Researcher: The target is an anti-sigma factor antagonist from Burkholderia, and the binder is an antibody Fv.

Target: MTTCRCWRWNVCRVDRFTSVTGTLGETMLTEMSNSGDIKVIKVLPQRFDASVAPQIRDELVSLARQGVAKLVLDLQCVKFVDSSGLGAMVSGFKALGGKGDIVLCGVADGVKSMLQLTRMDRVFAVVPDTDAACAHLQA

Starting design: VH: QVELVQSGAEVKKPGESLKISCKGSGYDFGRYYVGWVRQAPGKGLEWMGIIFPILDMKRYSPSFQGQVTISADKSISTAYLQWSSLKASDTAMYYCATTKRITLGLLYWGQGTLVTVSS VL: DIALTQPASVSGSPGQSITISCTGTSSDVGDGNHVSWYQQHPGKAPKLMIYDVSKRPSGVSNRFSGSKSGNTASLTISGLQAEDEADYYCSSLDDSRDVWVFGGGTKLTVL

Computed backbone of the complex, before any changes:
Amino acid sequence: MTTCRCWRWNVCRVDRFTSVTGTLGETMLTEMSNSGDIKVIKVLPQRFDASVAPQIRDELVSLARQGVAKLVLDLQCVKFVDSSGLGAMVSGFKALGGKGDIVLCGVADGVKSMLQLTRMDRVFAVVPDTDAACAHLQA
Amino acid sequence: QVELVQSGAEVKKPGESLKISCKGSGYDFGRYYVGWVRQAPGKGLEWMGIIFPILDMKRYSPSFQGQVTISADKSISTAYLQWSSLKASDTAMYYCATTKRITLGLLYWGQGTLVTVSS
Amino acid sequence: DIALTQPASVSGSPGQSITISCTGTSSDVGDGNHVSWYQQHPGKAPKLMIYDVSKRPSGVSNRFSGSKSGNTASLTISGLQAEDEADYYCSSLDDSRDVWVFGGGTKLTVL
Repeated sequence: MTTCRCWRWNVCRVDRFTSVTGTLGETMLTEMSNSGDIKVIKVLPQRFDASVAPQIRDELVSLARQGVAKLVLDLQCVKFVDSSGLGAMVSGFKALGGKGDIVLCGVADGVKSMLQLTRMDRVFAVVPDTDAACAHLQA
Repeated sequence: QVELVQSGAEVKKPGESLKISCKGSGYDFGRYYVGWVRQAPGKGLEWMGIIFPILDMKRYSPSFQGQVTISADKSISTAYLQWSSLKASDTAMYYCATTKRITLGLLYWGQGTLVTVSS
Repeated sequence: DIALTQPASVSGSPGQSITISCTGTSSDVGDGNHVSWYQQHPGKAPKLMIYDVSKRPSGVSNRFSGSKSGNTASLTISGLQAEDEADYYCSSLDDSRDVWVFGGGTKLTVL
């Protein structure tokens, strides 16, 4: 058995979070927590692509429709994002309807380069970690 | 440093089209919402709608849905308000204003564009 | 369109405190923290004085304060000055309809 650090690979494991936040048949692709009125959403797959984007999109849109206005999208587990993953994040942002914001944190260099190339770093603030993201969202 | 400069006053006849502009400077234009507010002579403020330019994401007040078109050209940091067919009741002062989120209020305002529509 | 209710006019003498009310519903003023207040001098664009019920933008005097109780928001101006004579508008986002609403405006006269 490894220490708490070795169990950090467990933090990004998709298989261990099935069914608790989802209804029947859903795979747990995100880990959610709160920091006051801020919802922190950790994206667990290493690839944020077409295979997972629709479910993650629906989760973000659902939170927005429930009235969640301040979101942190923690991408520390994510090594790759394609146009489907970007589209999911944009859909979540649009669902906020101007009443809130989504801040990205834990963004790996390759993902950050993709965000810059697509100009999505002008839509989403990109900050180092969850604490910085929460500070950014505080009014 | 943040500045919104609107196009000049307009005198129009009913049935004519019109497009007025609001140019932003001193900030990241695409990253901020641009709202449009109407004020008829001697009357209060009325919300018309809002656009997030970088995503072309728009929302209209129900009273103005289908009555006007809101648009933006982020390459020249300019938002637009447009009518296909003006009515005399469109006579008003039109303000653009900007905000980071719709819930934070409208922080920076343009000087207004007076539109007069009469026979 | 749902408008927020404000008194048509209020008046006060220099140095006094005055309060302008803004009454809405639970879906705009009551449940939300998104009430804002605007000052408009004749012929000028509105100026944001208060946002998020009680917060002041940079450059706004601390003589201006905001609060709410239930479905009524209030703007209080202390130490009233001649230049405070203007129209004042409250505004809020109606969460149930997802639309922004304004109050009808209050004309403040400084006697």

Where is the site?

Modeller: It spans a hydrophobic patch at target F93 and V123, the basic K94 and R122, and a loop from G97 to G100. Binder residues carry HC or LC, for heavy or light chain, and are numbered sequentially along each chain; unlabelled residues are the target's. Every structure and every effect on binding here is computed, not measured.

Researcher: The first round swaps HC R to Y at position 59 and R to N at position 101, plus LC K to Y at position 55 and L to E at position 93. HC R59 touches G97, HC R101 touches G100, LC L93 touches K99, and LC K55 has no steady partner. Is this deleterious to binding?

Modeller: Yes, it is predicted to be deleterious against the reference, our best design so far, which is still the start. No reliable pose emerges to show which swap is responsible.

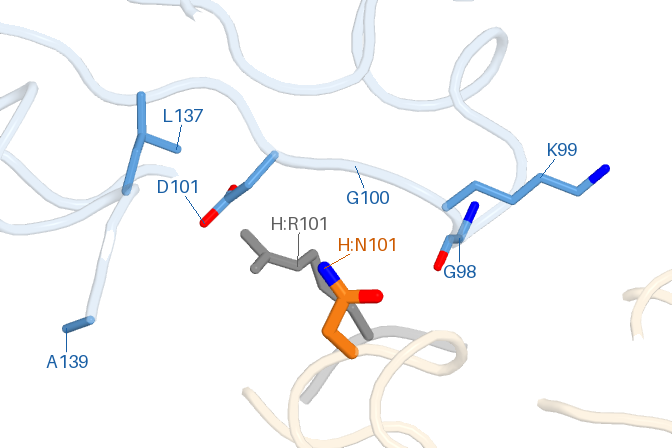
HC R to N at position 101 near target G100 and D101, with the old side chain gray, the new one orange and target residues blue. These views use one predicted model apiece and draw its polar contacts as dashes; a bond that most other predictions lack is treated as absent in the text.

Researcher: Next come HC D to W at position 28 and L to D at position 55. The aspartate pairs with R122, and the leucine lies against F93 and V123. Is binding impaired?

Modeller: Yes, predicted binding is impaired. The geometry is uncertain, but removing a salt bridge or putting charge on a hydrophobic patch could each be costly.

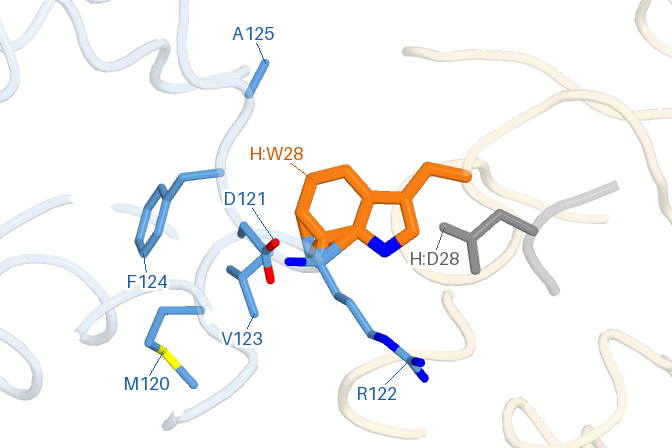
HC D to W at position 28, near target D121 and R122.

Researcher: Take HC F to I at position 52 and K to Q at position 100. The phenylalanine rests on F93, while the lysine grazes H136. Does this reduce binding?

Modeller: Yes, it reduces computed binding. Without a trustworthy pose, I can only infer that isoleucine may cover F93 less well than a ring does.

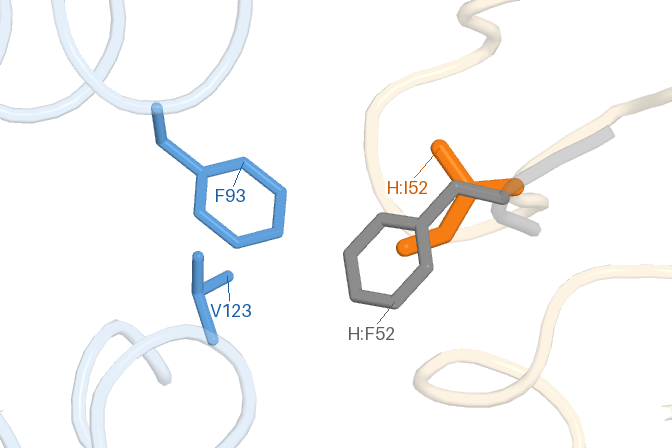
HC F to I at position 52, with target F93 and V123.

Researcher: What about HC R to E at position 31 with LC L to Q at position 93? The arginine leans on R122 and hydrogen-bonds to its backbone; the leucine touches K99. Is the pair deleterious?

Modeller: Yes, deleterious in the prediction. Either contact might suffer, but the complex is too uncertain to tell.

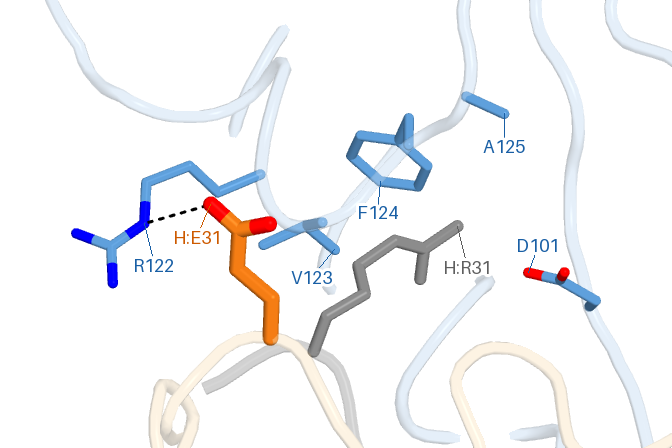
HC R to E at position 31, near target R122 and V123.

Researcher: This round has HC I to L at position 54, M to L at position 57, T to V at position 99 and T to Y at position 103. HC I54 touches R122 and V123, HC M57 touches K94, HC T103 touches K99, and HC T99 has no regular partner. Is binding impaired?

Modeller: No, predicted binding is roughly preserved, and the reference stays. HC L54 keeps the same partners, HC L57 adds F93, and HC V99 remains unengaged. HC Y103 reaches K70 and K99 through D101, and hydrogen-bonds to the L137 backbone. The pose shifts, pairing LC D52 with K70 but breaking the backbone hydrogen bond from HC I102 to G98, so gains and losses may cancel.

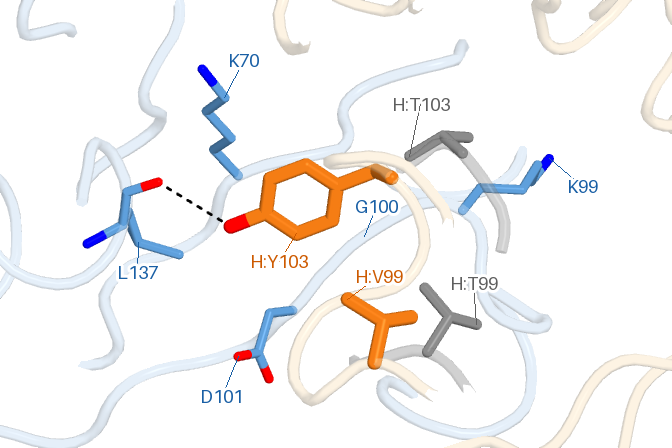
HC T to Y at position 103 and T to V at position 99, with target K70, K99, D101 and L137.

Researcher: Now HC R to H at position 31 and T to S at position 103, where the old residues meet R122 and K99 respectively. Does this reduce binding?

Modeller: Yes, modelled binding falls. Both replacements are smaller and may lose contact, though there is no dependable structure to confirm it.

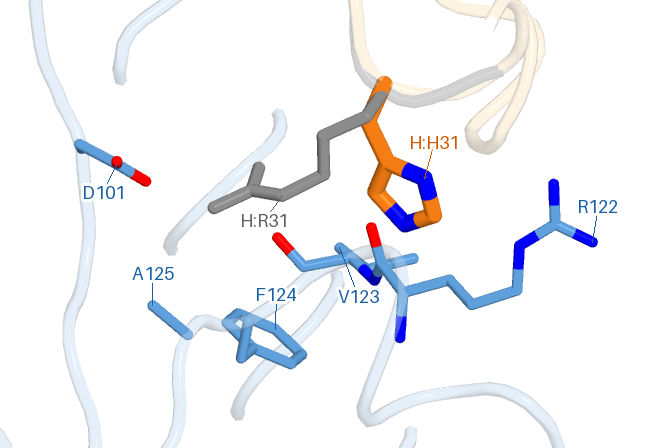
HC R to H at position 31, overlaid on the reference pose near target R122 and V123.

Researcher: Then HC G to D at position 30 and L to F at position 104. Neither old residue has a lasting target contact. Are these swaps deleterious?

Modeller: No, they are predicted to be highly advantageous, and both enter the new reference. HC D30 forms a salt bridge with R119 and rests against R122, while HC F104 only brushes A139. HC F52 gains V123, HC I54 gains R119 and HC M57 gains F93, although HC R31 loses its hydrogen bond to R122. An acid beside two target arginines is a plausible explanation, but neither swap is tested alone.

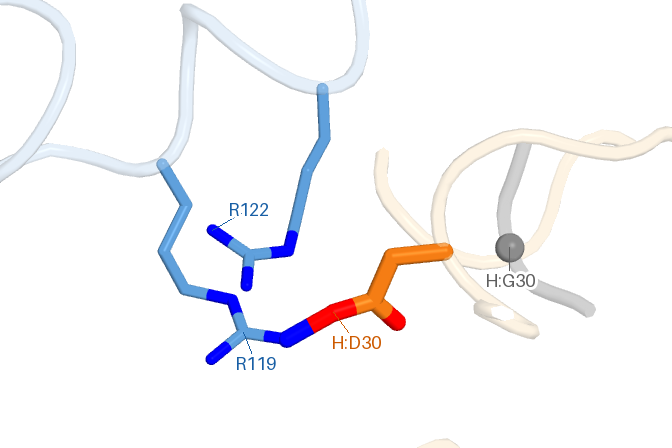
HC G to D at position 30, with target R119 and R122.

Researcher: On that reference, take HC I to P at position 102 and LC D to Y at position 98. The isoleucine touches G98 and shares a backbone hydrogen bond with it; the aspartate pairs with K99. Is binding impaired?

Modeller: Yes, severely, by the prediction. HC P102 still touches G98 and LC Y98 lies against G97 and K99, but the hydrogen bond and salt bridge vanish, as does the contact of HC Y33 with G98. Proline lacks a backbone amide hydrogen, which may loosen the hold on the target loop.

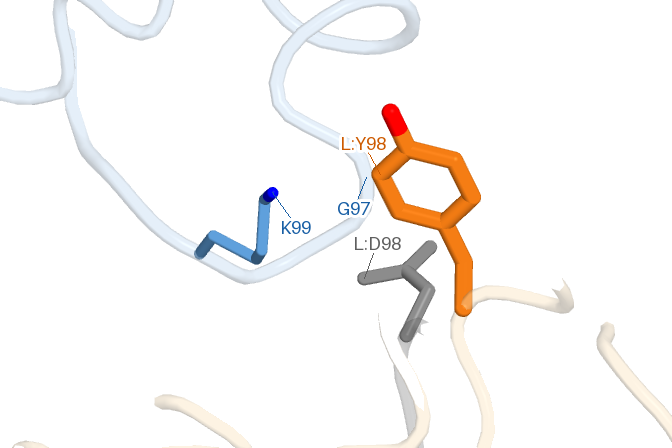
LC D to Y at position 98, with target G97 and K99.

Researcher: Next are HC Y to R at position 33, F to L at position 52, M to V at position 57 and R to K at position 101. In order, the originals touch G98, F93 with V123, F93 with K94, and G100 with D101. Does this reduce binding?

Modeller: Yes, predicted binding drops sharply, with no clear pose. Shrinking two side chains around F93 may contribute, but the swaps cannot be separated.

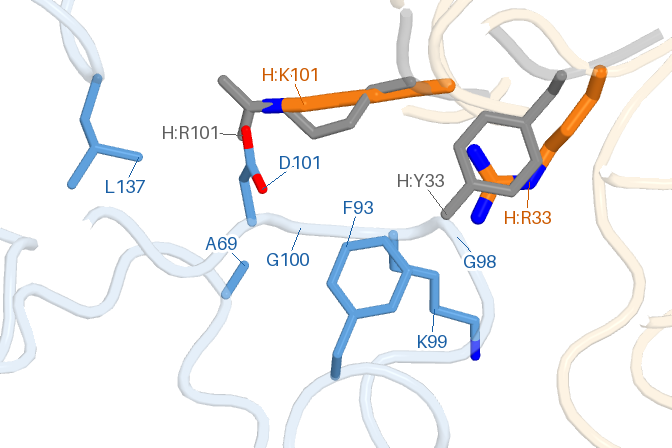
HC R to K at position 101 and Y to R at position 33, near target F93, G98, G100 and D101.

Researcher: Consider HC Y to F at position 33 with LC D to Y at position 98. The old tyrosine sits on G98, and the aspartate bridges to K99. Is that deleterious?

Modeller: Yes, it is computed to be strongly deleterious. A hydroxyl and a charge go together, but the placement is unreliable, so contacts cannot explain the loss.

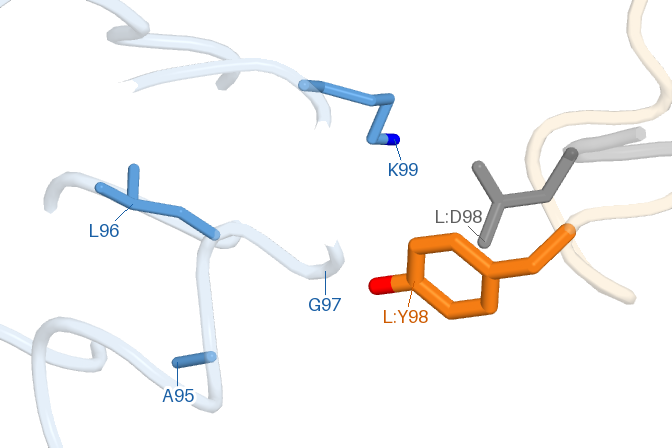
LC D to Y at position 98, near target L96, G97 and K99.

Researcher: And HC I to P at position 102 with LC D to F at position 98? The originals hold the G98 backbone and the K99 charge. Is binding impaired?

Modeller: Yes, expected binding is greatly impaired. The arrangement is unresolved, though proline may again disrupt the backbone pairing.

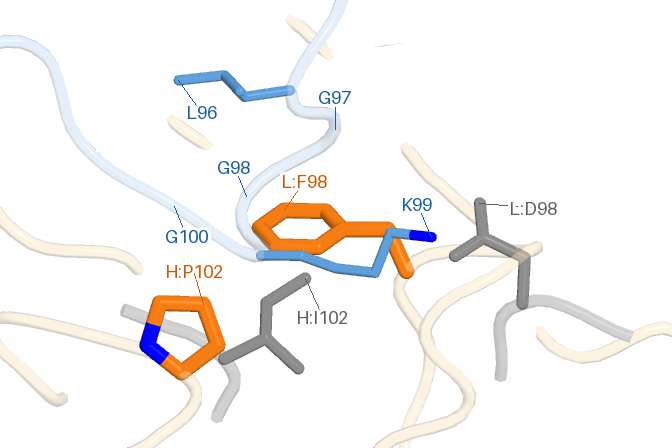
HC I to P at position 102 and LC D to F at position 98, overlaid on the reference pose near target G97, G98 and K99.

Researcher: Now HC L to Q at position 55 and I to Q at position 102. The leucine nestles among V90, F93, K94 and V123, and the isoleucine holds G98. Does this reduce binding?

Modeller: Yes, it greatly reduces predicted binding. No convincing pose results, but a polar amide probably suits the leucine's largely hydrophobic surroundings poorly.

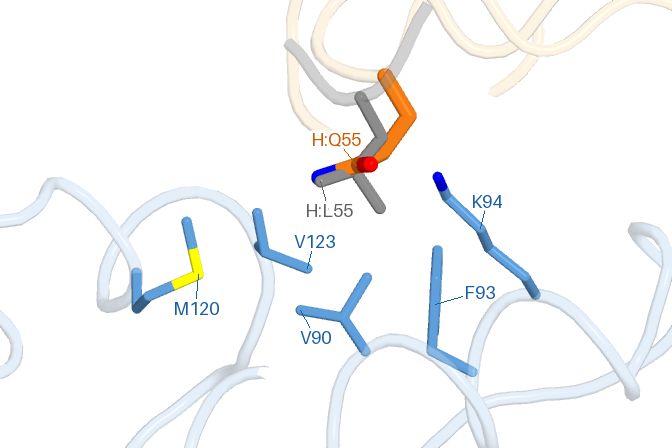
HC L to Q at position 55, with target V90, F93, K94 and V123.

Researcher: This round combines HC M to D at position 57, K to R at position 100 and T to P at position 103 with LC D to Y at position 98. HC M57 touches F93 and K94, HC K100 has no steady partner, HC T103 touches K99, and LC D98 pairs with K99. Is the set deleterious?

Modeller: No, it is predicted to be advantageous, and all four swaps join the reference. HC R100 forms a salt bridge with D101, HC D57 touches K94, and HC P103 stays on K99. LC Y98 lies against G97 and K99 and hydrogen-bonds to the G97 backbone. HC Y33 and HC R59 gain hydrogen bonds to the backbones of G98 and K94 respectively. Together these may outweigh the lost K99 salt bridge. Since the same tyrosine appears in two much poorer designs, the accompanying swaps seem to matter.

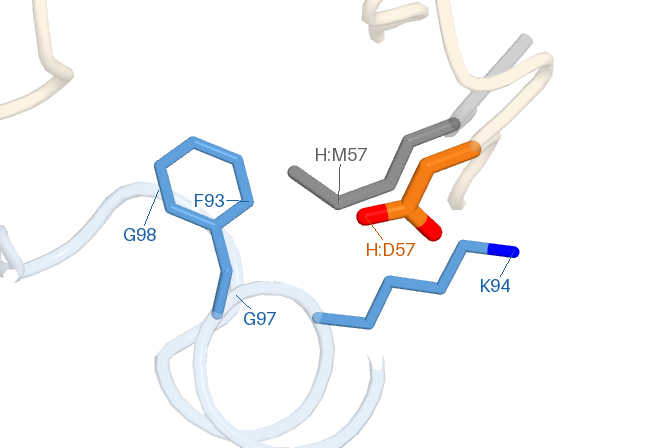
HC M to D at position 57, with target F93 and K94.

Researcher: From there, take HC D to L at position 30, D to R at position 57, R to K at position 100 and P to T at position 103. HC D30 pairs with R119 and R122, and HC R100 with D101; HC D57 touches K94, and HC P103 touches K99. Is binding impaired?

Modeller: Yes, modelled binding is badly impaired. The pose is in doubt, but stripping two acids from a basic surface and adding arginine near K94 probably spoils the charge match.

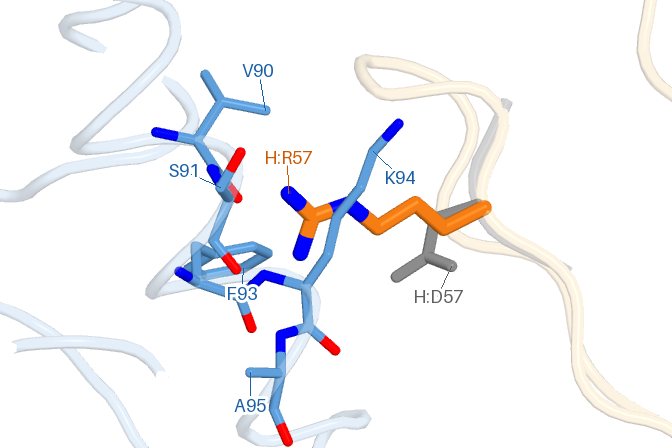
HC D to R at position 57, overlaid on the reference pose near target F93 and K94.

Researcher: Then HC D to E at position 28, F to M at position 52, I to E at position 54 and L to W at position 55. The aspartate pairs with R122; the other three together cover V90, F93, R119, M120, R122 and V123. Does this reduce binding?

Modeller: Yes, computed binding falls steeply, leaving no credible pose. A lost ring, an added charge and extra bulk could each upset the hydrophobic fit.

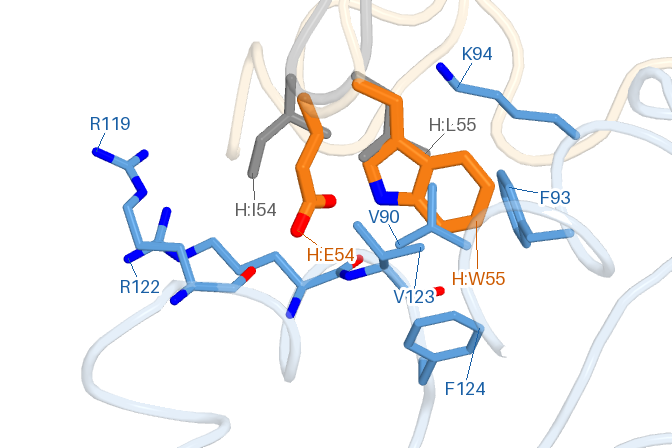
HC L to W at position 55 and I to E at position 54, overlaid on the reference pose near target F93, R119, R122 and V123.

Researcher: What of HC D to Q at position 57, I to V at position 102 and P to T at position 103, with LC Y to D at position 98? In order, the originals touch K94, G98, K99, and G97 with K99. Is this deleterious?

Modeller: Yes, the prediction is deleterious. HC Q57 hydrogen-bonds to the K94 backbone, HC V102 keeps the G98 bond, HC T103 touches K99, and LC D98 regains its salt bridge. However, HC R100 loses its pairing with D101, and HC R59 moves its hydrogen bond from K94 to G97. Losing that pairing and the tyrosine's contacts may outweigh the gains.

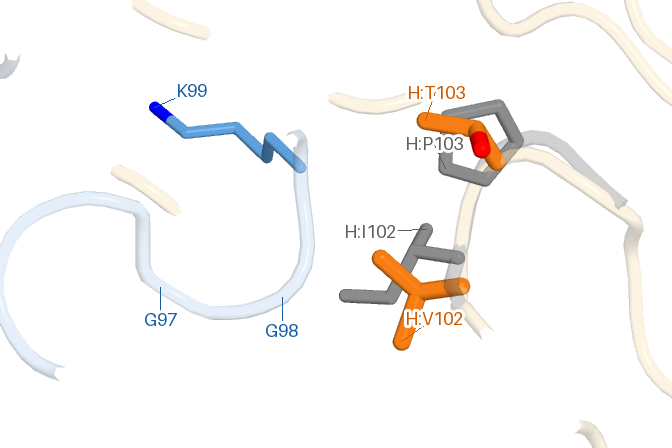
HC I to V at position 102 and P to T at position 103, with target G97, G98 and K99.

Researcher: Take HC F to K at position 52 and R to K at position 100, with LC L to E at position 93 and Y to H at position 98. HC F52 covers F93 and V123, HC R100 pairs with D101, both LC residues touch K99, and LC Y98 also bonds to G97. Is binding impaired?

Modeller: Yes, predicted binding is heavily impaired. Lysine against the hydrophobic patch is one suspect, though no firm structure supports that inference.

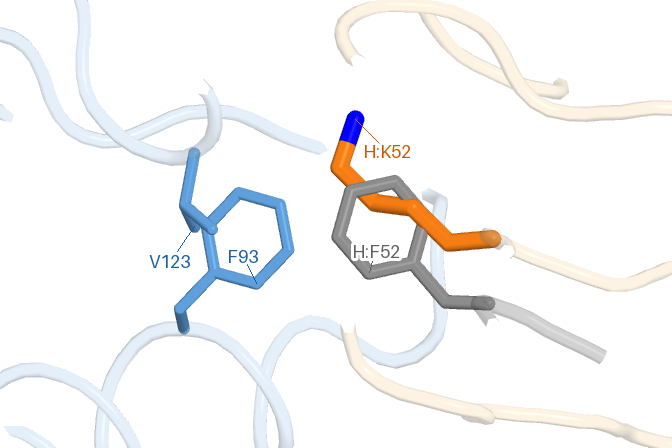
HC F to K at position 52, with target F93 and V123.

Researcher: Which design is best overall?

Modeller: The reference from round thirteen, predicted to bind far better than the start, with a confidently modelled interface. It carries HC D30, D57, R100, P103 and F104, plus LC Y98.

Final design: VH: QVELVQSGAEVKKPGESLKISCKGSGYDFDRYYVGWVRQAPGKGLEWMGIIFPILDDKRYSPSFQGQVTISADKSISTAYLQWSSLKASDTAMYYCATTRRIPFGLLYWGQGTLVTVSS VL: DIALTQPASVSGSPGQSITISCTGTSSDVGDGNHVSWYQQHPGKAPKLMIYDVSKRPSGVSNRFSGSKSGNTASLTISGLQAEDEADYYCSSLDDSRYVWVFGGGTKLTVL

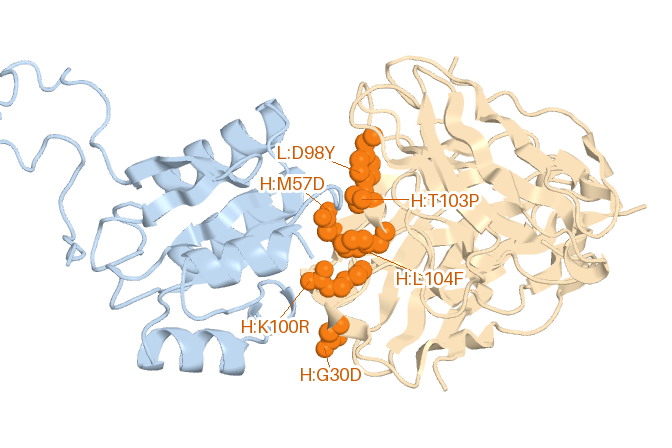
The whole final complex, with the target pale blue, the binder pale orange and side chains that differ from the start as orange spheres.

Researcher: So what does this target want from a binder?

Modeller: The predictions favor a hydrophobic core of HC F52, I54 and L55 over the target patch around F93 and V123. Around it they favor matched charges: acids at HC positions 28 and 30 facing target R122 and R119, and arginines at HC positions 100 and 101 facing target D101. HC R31 and HC R59 add hydrogen bonds to the target backbone.

Along the target loop, they favor an intact backbone bond from HC I102 to G98, tyrosines at HC position 33 and LC position 98 bonding to the glycines, and nonpolar contact with K99 from HC P103 and LC L93. They disfavor charged or polar residues in the core, proline at HC position 102, and losing the acids beside the target's arginines. Because every round changes several residues, each of these preferences is an inference from combinations.